User: What surface does this minibinder cover on its target, a YcgN family cysteine cluster protein from Shewanella?

Target sequence: MNFWQTTALEDMTNAQWESLCDGCGKCCLNKIIDDETEALYYTNAACHLLDDETCQCKRYSDRFKYVPECTAISLANLPELTWLPESCAYRRLYVGRDLPHWHPLITGSKDEMHKIGISVKGKTVNEMKVRYLEDNIVLWPLQDFD

Starting binder: NEPAEIIAAARAFVARLRNGVAPSSEEADRVFDLLEEEIEPALSDEELRGLFRELVQARRSGDRRLRFAADHAIKFLLREIVREAQ

Co-folded model of the target and the binder:
């Protein structure tokens, strides 16, 4: 039996918790909240620290020095992160769903995730090159391929 | 105002914008008023202060494209404010 099926979220070790992240890179995309309608939009304008070929943060260990608003997902703040995509392991486990079949913990690598288009790999523009963020709204980050 | 409090306010505001916590129009205006009252006077660079005022004005224009652009630009300004306060 796999640990994410048998271990309550509050009982996971730090290593188990961190391993739930699929590395999709969607958390690094700039999002827009329309304060008049409360609608949430994802954009393809990614944090300038994201390497969109690897979907890894270039400065993960000291990222808060450069991007103080960056979010670290914890069990304590998870209920408030309503913007998390439905593909996110943390969102799925919190609402009682299992990991998707393409998840790296199941398949052994990130290859299937990238191949089926879950991740941001190769699909972003640098946030610093974008002036009119509305022009960069995209739908694909909210799609669920499970 | 103390630099640590200014940094915390800037971080909280940018986190709300980036993490999708969608305040009402009234709450957004109140947050921008707070930024104008607490953050803008603490900026040491007159050119940066002028830019901040223009972005706040664009945020209040009612044009959605300009509001989204202003919010995007204010994020980078707040990152610079945080660096300056360190």
């Amino acid at each position: 039996m796999n640990f994410w099926q048998t271990t309550a979220l509050e009982d996971m070790t730090n290593a188990q918790w961190e391993s739930l992240c699929d590395g999709c890179g969607k958390c690094c995309l700039n999002k827009i909240i329309d304060d008049e309608t409360e609608a949430l939009y994802y954009t393809n304008a990614a944090c300038h620290l994201l390497d969109d070929e690897t979907c890894q943060c270039k400065r993960y260990s000291d990222r808060f020095k450069y991007v103080p608003e960056c979010t670290a997902i914890s069990l304590a703040n998870l209920p408030e992160l309503t913007w998390l995509p439905e593909s996110c392991a943390y969102r799925r486990l919190y609402v009682g769903r299992d990991l998707p079949h393409w998840h790296p913990l199941i398949t052994g690598s990130k290859d299937e995730m990238h191949k089926i288009g879950i991740s941001v790999k190769g699909k972003t523009v640098n946030e610093m090159k974008v002036r009119y963020l509305e022009d960069n709204i995209v739908l694909w980050p909210l799609q669920d391929f499970d | 105002n103390e630099p640590a409090e200014i940094i915390a306010a800037a971080r909280a505001f940018v986190a709300r914008l980036r993490n999708g916590v969608a305040p009402s129009s009234e709450e957004a205006d109140r947050v921008f008023d707070l930024l104008e009252e607490e953050i803008e006077p603490a900026l040491s660079d007159e050119e940066l202060r002028g830019l901040f005022r223009e972005l706040v004005q664009a945020r209040r224009s009612g044009d959605r494209r300009l509001r989204f652009a202003a919010d995007h630009a204010i994020k980078f300004l707040l990152r610079e404010i945080v660096r300056e306060a360190q």

Reply: Binder helix 4 lies across the acid-rich target stretch from E127 to D135 and reaches target N30 to D35. Helix 1 and the loop after it meet target I33, E69, T71 and W83. All structures and binding outcomes here are computed predictions, not assay results.

User: I'm tempted to drop the binder mutation L66M. Would I miss a better binder?

Reply: No, it is predicted to bind about the same. Leucine and methionine, both nonpolar, only graze target Y132 from helix 4. The starting design remains the template, the best so far, on which each variant is built.

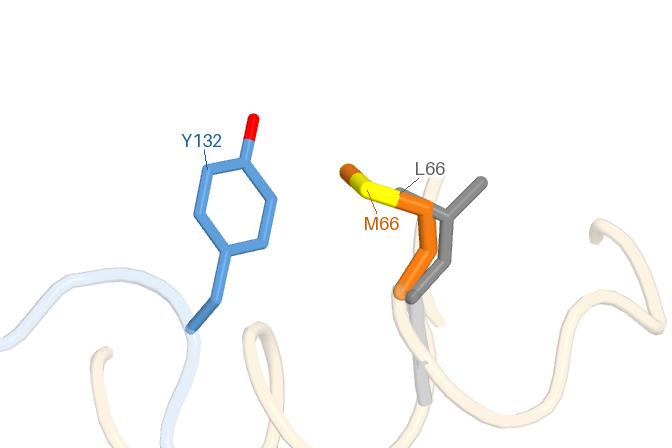
L66M beside target Y132, with the old side chain gray, the new one orange and target residues blue. Only one of the repeated predictions is pictured each time, with dashes for its possible hydrogen bonds; the discussion ignores those that don't recur across predictions.

User: Does K75H+V82Y bind less or more avidly than the template?

Reply: Far less avidly, by prediction. In the template's helix 4, K75 hydrogen-bonds to target N30 and V82 rests against target P68. Histidine may fall short or tyrosine may crowd, but the variant has no reliable placement to show which.

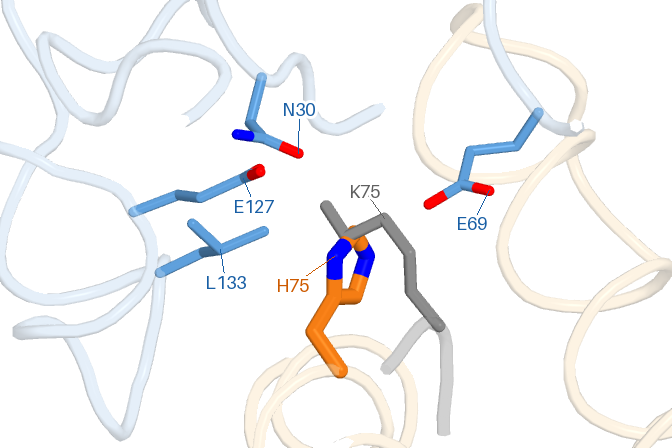
K75H with target N30, E69, E127 and L133.

User: What does N19R+A22I do to the strength of the complex?

Reply: It greatly weakens the modelled complex, leaving the binding mode uncertain. Binder N19, in helix 1, hydrogen-bonds to target T71 and, through backbone, W83, while loop residue A22 touches target I33. Either larger replacement might fit poorly.

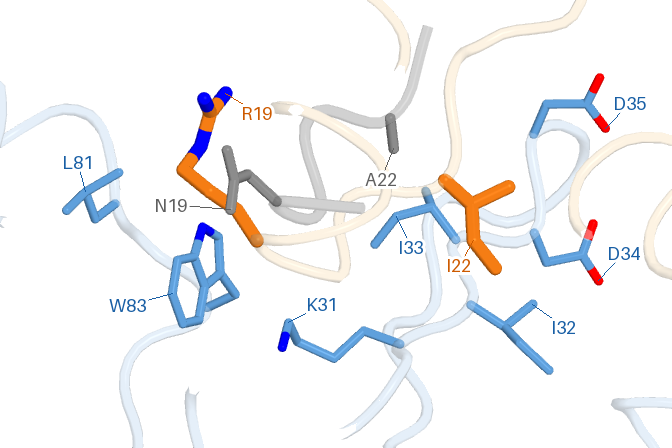
N19R+A22I laid onto the template's pose, near target K31, I33 and W83.

User: Would skipping R67E+A69D cost me a better binder?

Reply: No, predicted binding falls sharply, with no dependable pose. In helix 4, R67 forms salt bridges with target D34, D35 and E36, and A69 sits against target Y132. Adding acids beside an acidic surface plausibly causes repulsion.

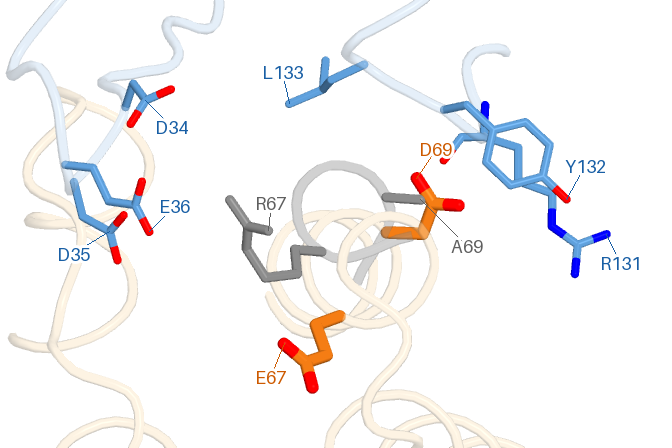
R67E+A69D with target D34, D35, E36 and Y132.

User: Is P23I a less or more avid binder?

Reply: More avid in the prediction, so it becomes the template. The loop proline only brushes target D35, and isoleucine makes no lasting contact. Binder R18 gains a backbone-to-backbone hydrogen bond with target K31, although the bridges from binder R59 to target D35 and binder R67 to target E36 disappear. Removing proline's constraint may let the neighboring backbone settle.

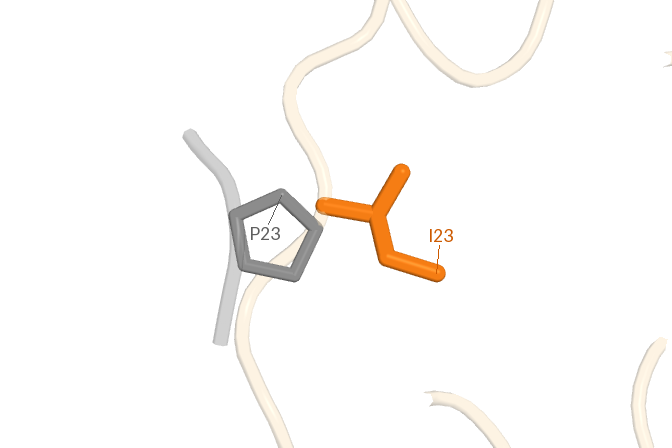
P23I, with no target residue close enough to draw.

User: How does H72R affect the complex?

Reply: It is predicted to weaken it severely, with no trustworthy pose. H72, in helix 4, nestles against target E127, V130 and L133 and hydrogen-bonds to the backbone of the first two. A long arginine probably cannot reproduce that compact ring's fit.

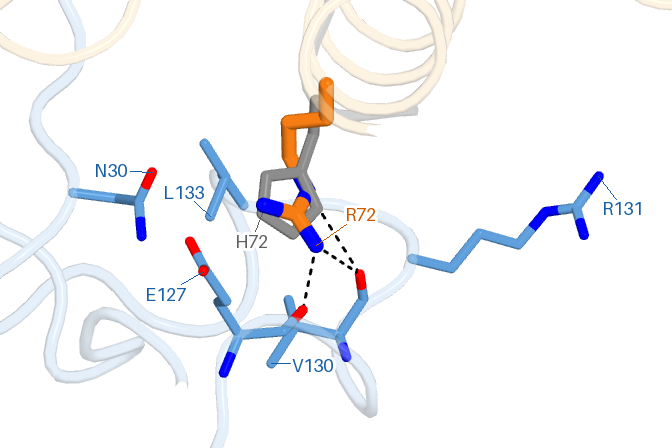
H72R with target E127, V130 and L133.

User: Would I lose a better binder by leaving out N19Q?

Reply: No, expected binding drops steeply. In this template, N19 hydrogen-bonds to target K31 and leans on target W83, whereas glutamine holds no steady contact. Binder R18's backbone bond also goes. One extra methylene seems enough to misplace the amide.

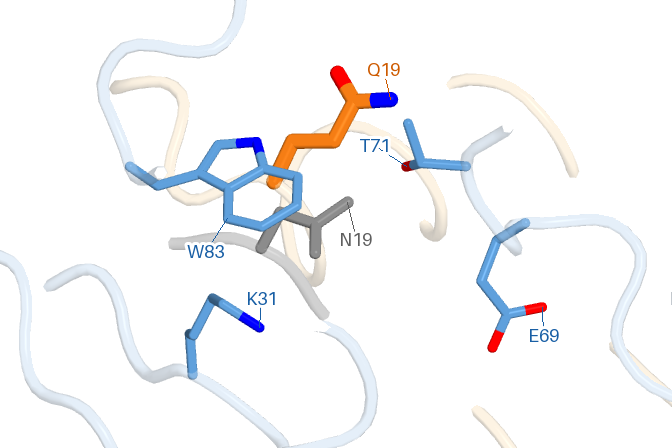
N19Q with target K31, T71 and W83.

User: Does L17F+A69V bind less or more avidly?

Reply: Much less avidly, the prediction says, and its position is unresolved. L17, in helix 1, hardly reaches target K31, while A69 lies against target Y132. Both replacements add bulk, and either could be responsible.

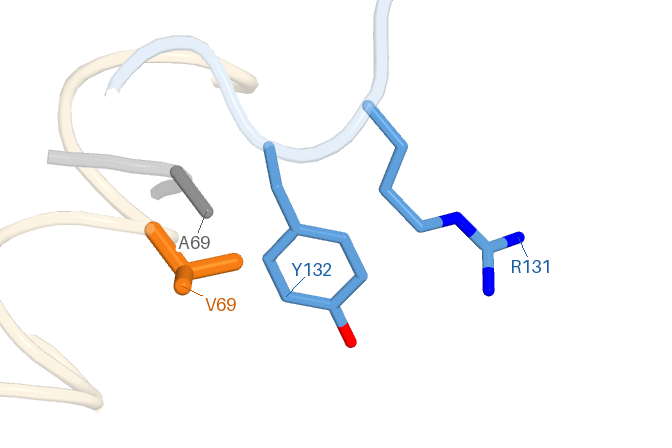
A69V laid onto the template's pose, beside target R131 and Y132.

User: What does R65L do to the complex's strength?

Reply: Computed binding is far weaker, without a credible pose. R65, in helix 4, lies along target Y132 and pairs with target D135. Leucine could offer nonpolar contact but no salt bridge, so the charge probably matters.

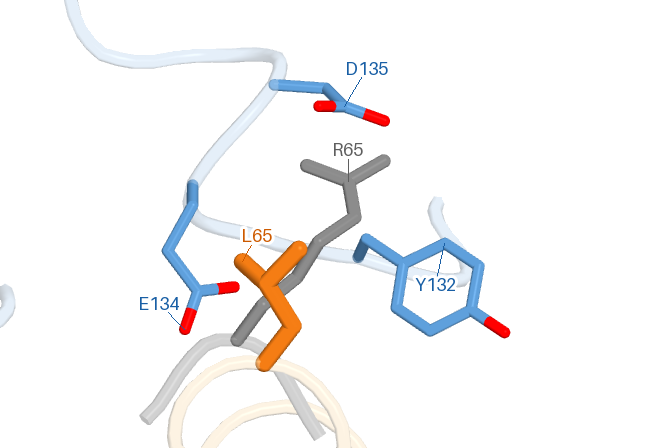
R65L with target Y132, E134 and D135.

User: I might drop A22E+A69I. Would a better binder go with it?

Reply: No, it is predicted to bind far worse and has no convincing placement. Binder A22 skims target I33, so glutamate would land near target acids, while isoleucine might crowd target Y132. Their effects cannot be separated.

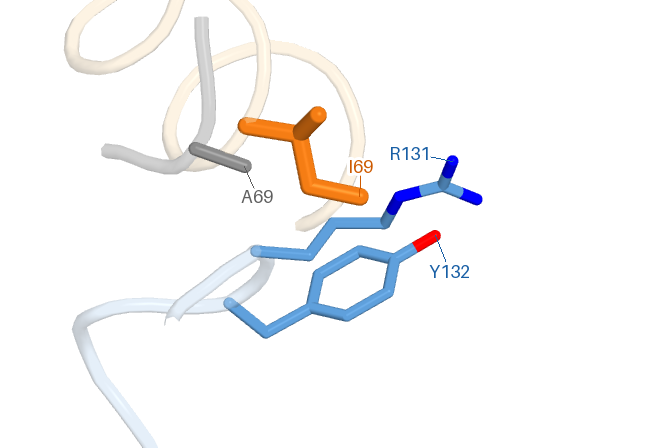
A69I laid onto the template's pose, beside target R131 and Y132.

User: Is A15K+F68K less or more avid than the template?

Reply: Far less avid, as modelled. A15, in helix 1, grazes target E69, and F68, in helix 4, presses on target I32 and E134. Neither lysine finds a stable partner, and the binder shifts. Positive charge alone apparently does not suffice on this acidic surface.

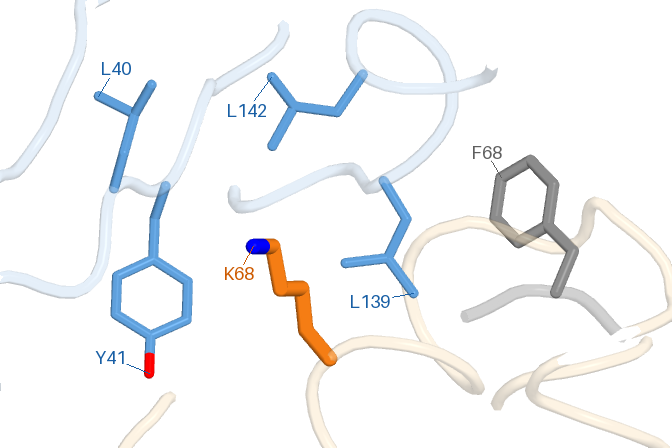
F68K with the old binder laid onto the new pose, near target L40, Y41, L139 and L142.

User: What is the effect of K75R+F76L on the complex?

Reply: Predicted binding weakens. Arginine keeps the hydrogen bond to target N30 and adds salt bridges to target E69 and E127, while leucine, like F76 in helix 4, touches target E127 and M128. However, binder R18 loses its backbone bond, and binder R64 and R67 lose bridges to target D34 and D35. Those losses may outweigh the gains.

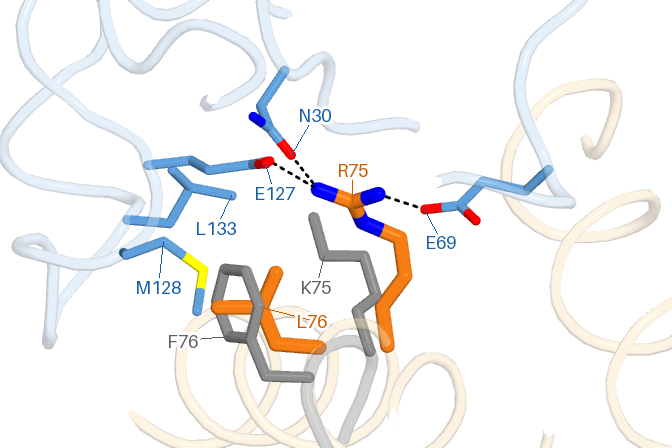
K75R+F76L with target N30, E69, E127 and M128.

User: Would omitting N19Y+F76Y mean missing a better binder?

Reply: No, predicted binding declines drastically, and no pose is reliable. One tyrosine replaces the small amide bonded to target K31, and the other adds a hydroxyl to the ring against target M128. Either might disrupt a close fit.

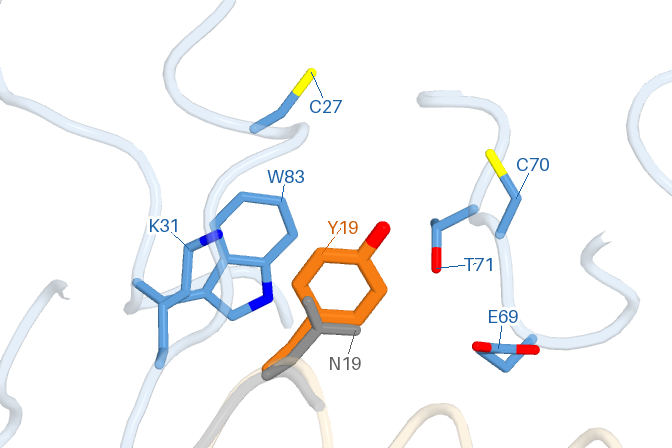
N19Y with target K31, T71 and W83.

User: Does V21L bind less or more avidly?

Reply: Much less avidly, according to the prediction. This loop valine lightly touches target I33 and W83, and leucine does likewise while also brushing target T82. These contacts do not explain the loss.

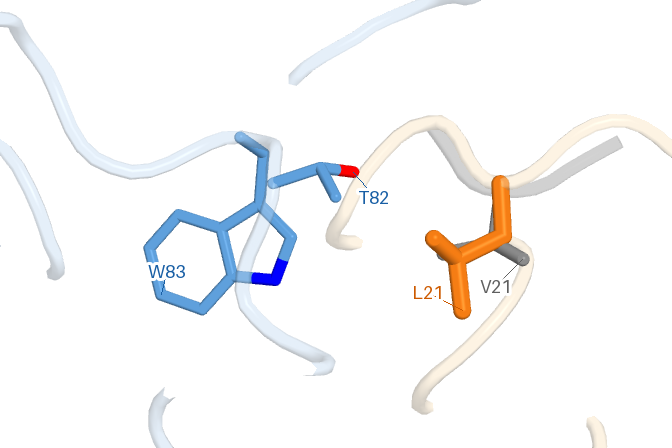
V21L with target T82 and W83.

User: What does A22K+L66E do to the strength of the complex?

Reply: It strengthens the predicted complex and becomes the template. Both old side chains had little target contact. Now binder K22 forms a salt bridge with target E38, while binder E66 bridges to target R131 and both hydrogen-bonds to and rests on target Y132. Binder R79 also gains target H48, though binder F68 loses its contacts. Matching local charges probably helps, but neither mutation can take sole credit.

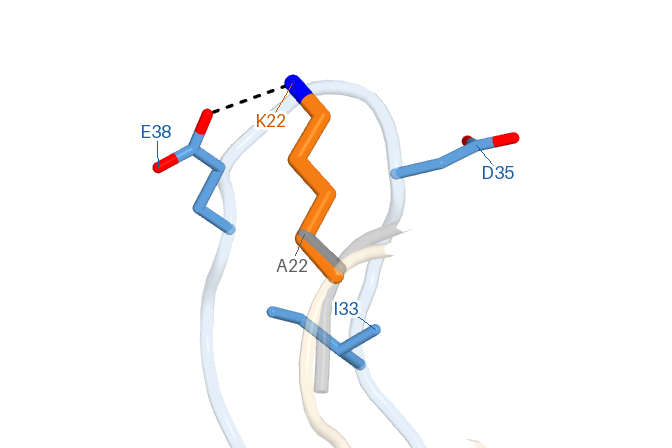
A22K with target I33, D35 and E38.

User: Could I set N19Q+E66Q aside without missing a better binder?

Reply: Yes, computed binding is much poorer. Binder Q19 retains target K31 and W83 but loses the hydrogen bond to target T71. Neutral Q66 keeps its hydrogen bond to target Y132 but loses the packing and the bridge to target R131. N19Q alone hurts the earlier template, so E66Q's share is unclear.

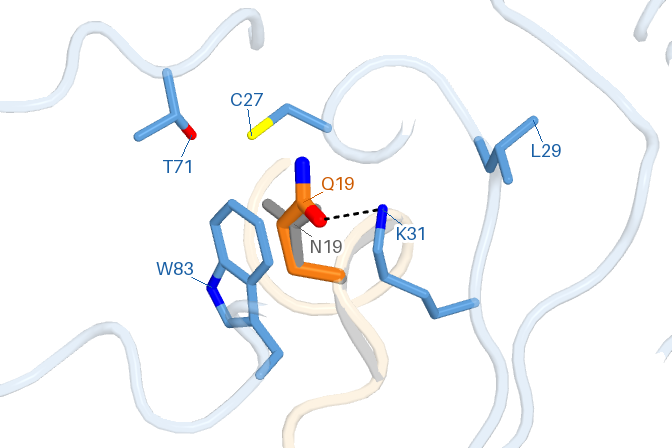
N19Q with target K31, T71 and W83.

User: Is A15Y+R64Y less or more avid?

Reply: About equally avid in the prediction, so the template stays. Binder position 15 trades contact with target E69 for packing and a hydrogen bond with target W83. Position 64, in helix 4, gives up its bridge to target D35. Gain and loss may cancel.

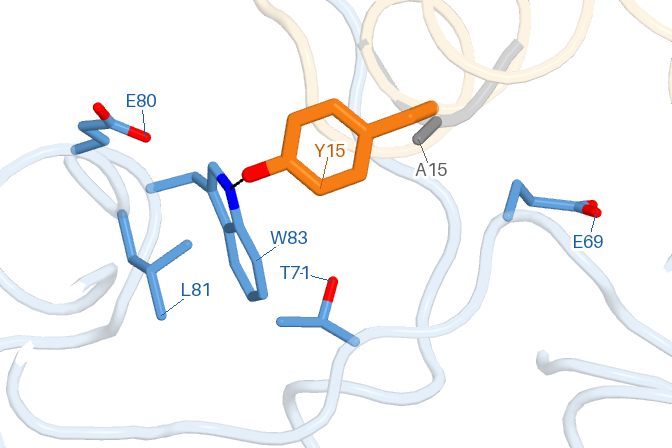
A15Y with target E69, T71 and W83.

User: How does F76L alone change the complex's strength?

Reply: It is predicted to weaken it greatly. Leucine still meets target E127 and M128, but binder H72 no longer packs against target E127, and binder R18 and N19 lose their hydrogen bonds to target K31. The broad ring may steady the whole interface, which also fits the decline with K75R+F76L.

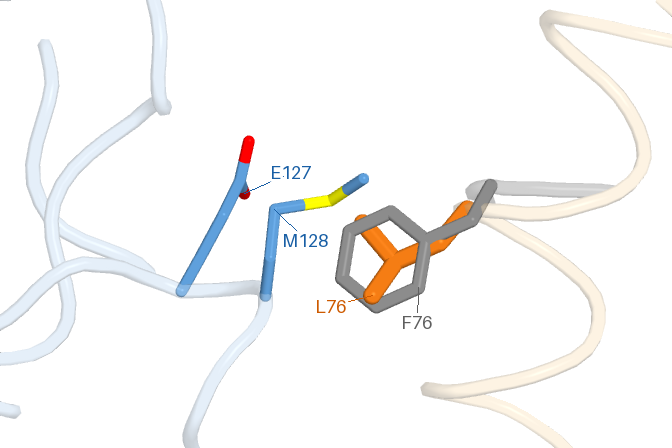
F76L with target E127 and M128.

User: Which design is best overall, and what does this target want?

Reply: The best carries A22K+P23I+L66E. It is predicted to bind far better than the start, with a confidently modelled interface.

Final binder: NEPAEIIAAARAFVARLRNGVKISSEEADRVFDLLEEEIEPALSDEELRGLFRELVQARRSGDRRERFAADHAIKFLLREIVREAQ

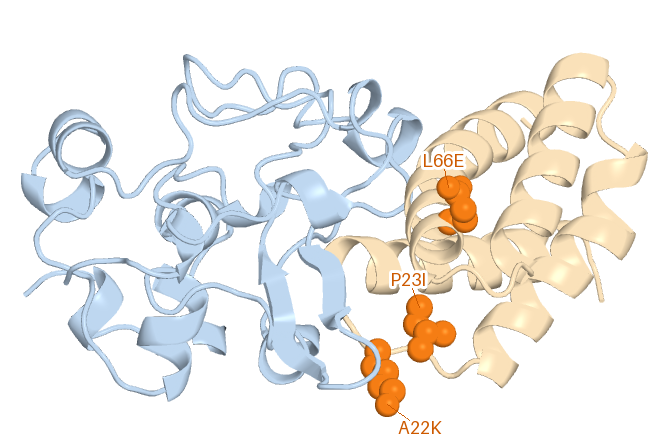
The final complex, target pale blue and binder pale orange, with side chains that differ from the start as orange spheres.

Reply: The predictions favor a binder anchored by helix 4: compact H72 bonding to the target backbone, aromatic F76 against target M128, and positive R65 beside target E134 and D135. Binder K75 bonds to target N30, and R79 pairs with target E69 and E127. On the helix 1 side, they favor the short amide of N19 by target K31 and T71, valine at 21, and isoleucine over proline at 23. Binder K22 and E66 are favored together, each facing an opposite charge.

They argue against lengthening binder residues 19, 21 or 72, removing the charge at 65, or replacing the ring at 76 with leucine. Alanine looks safest at binder position 69, against target Y132, although its replacements all come paired with other mutations.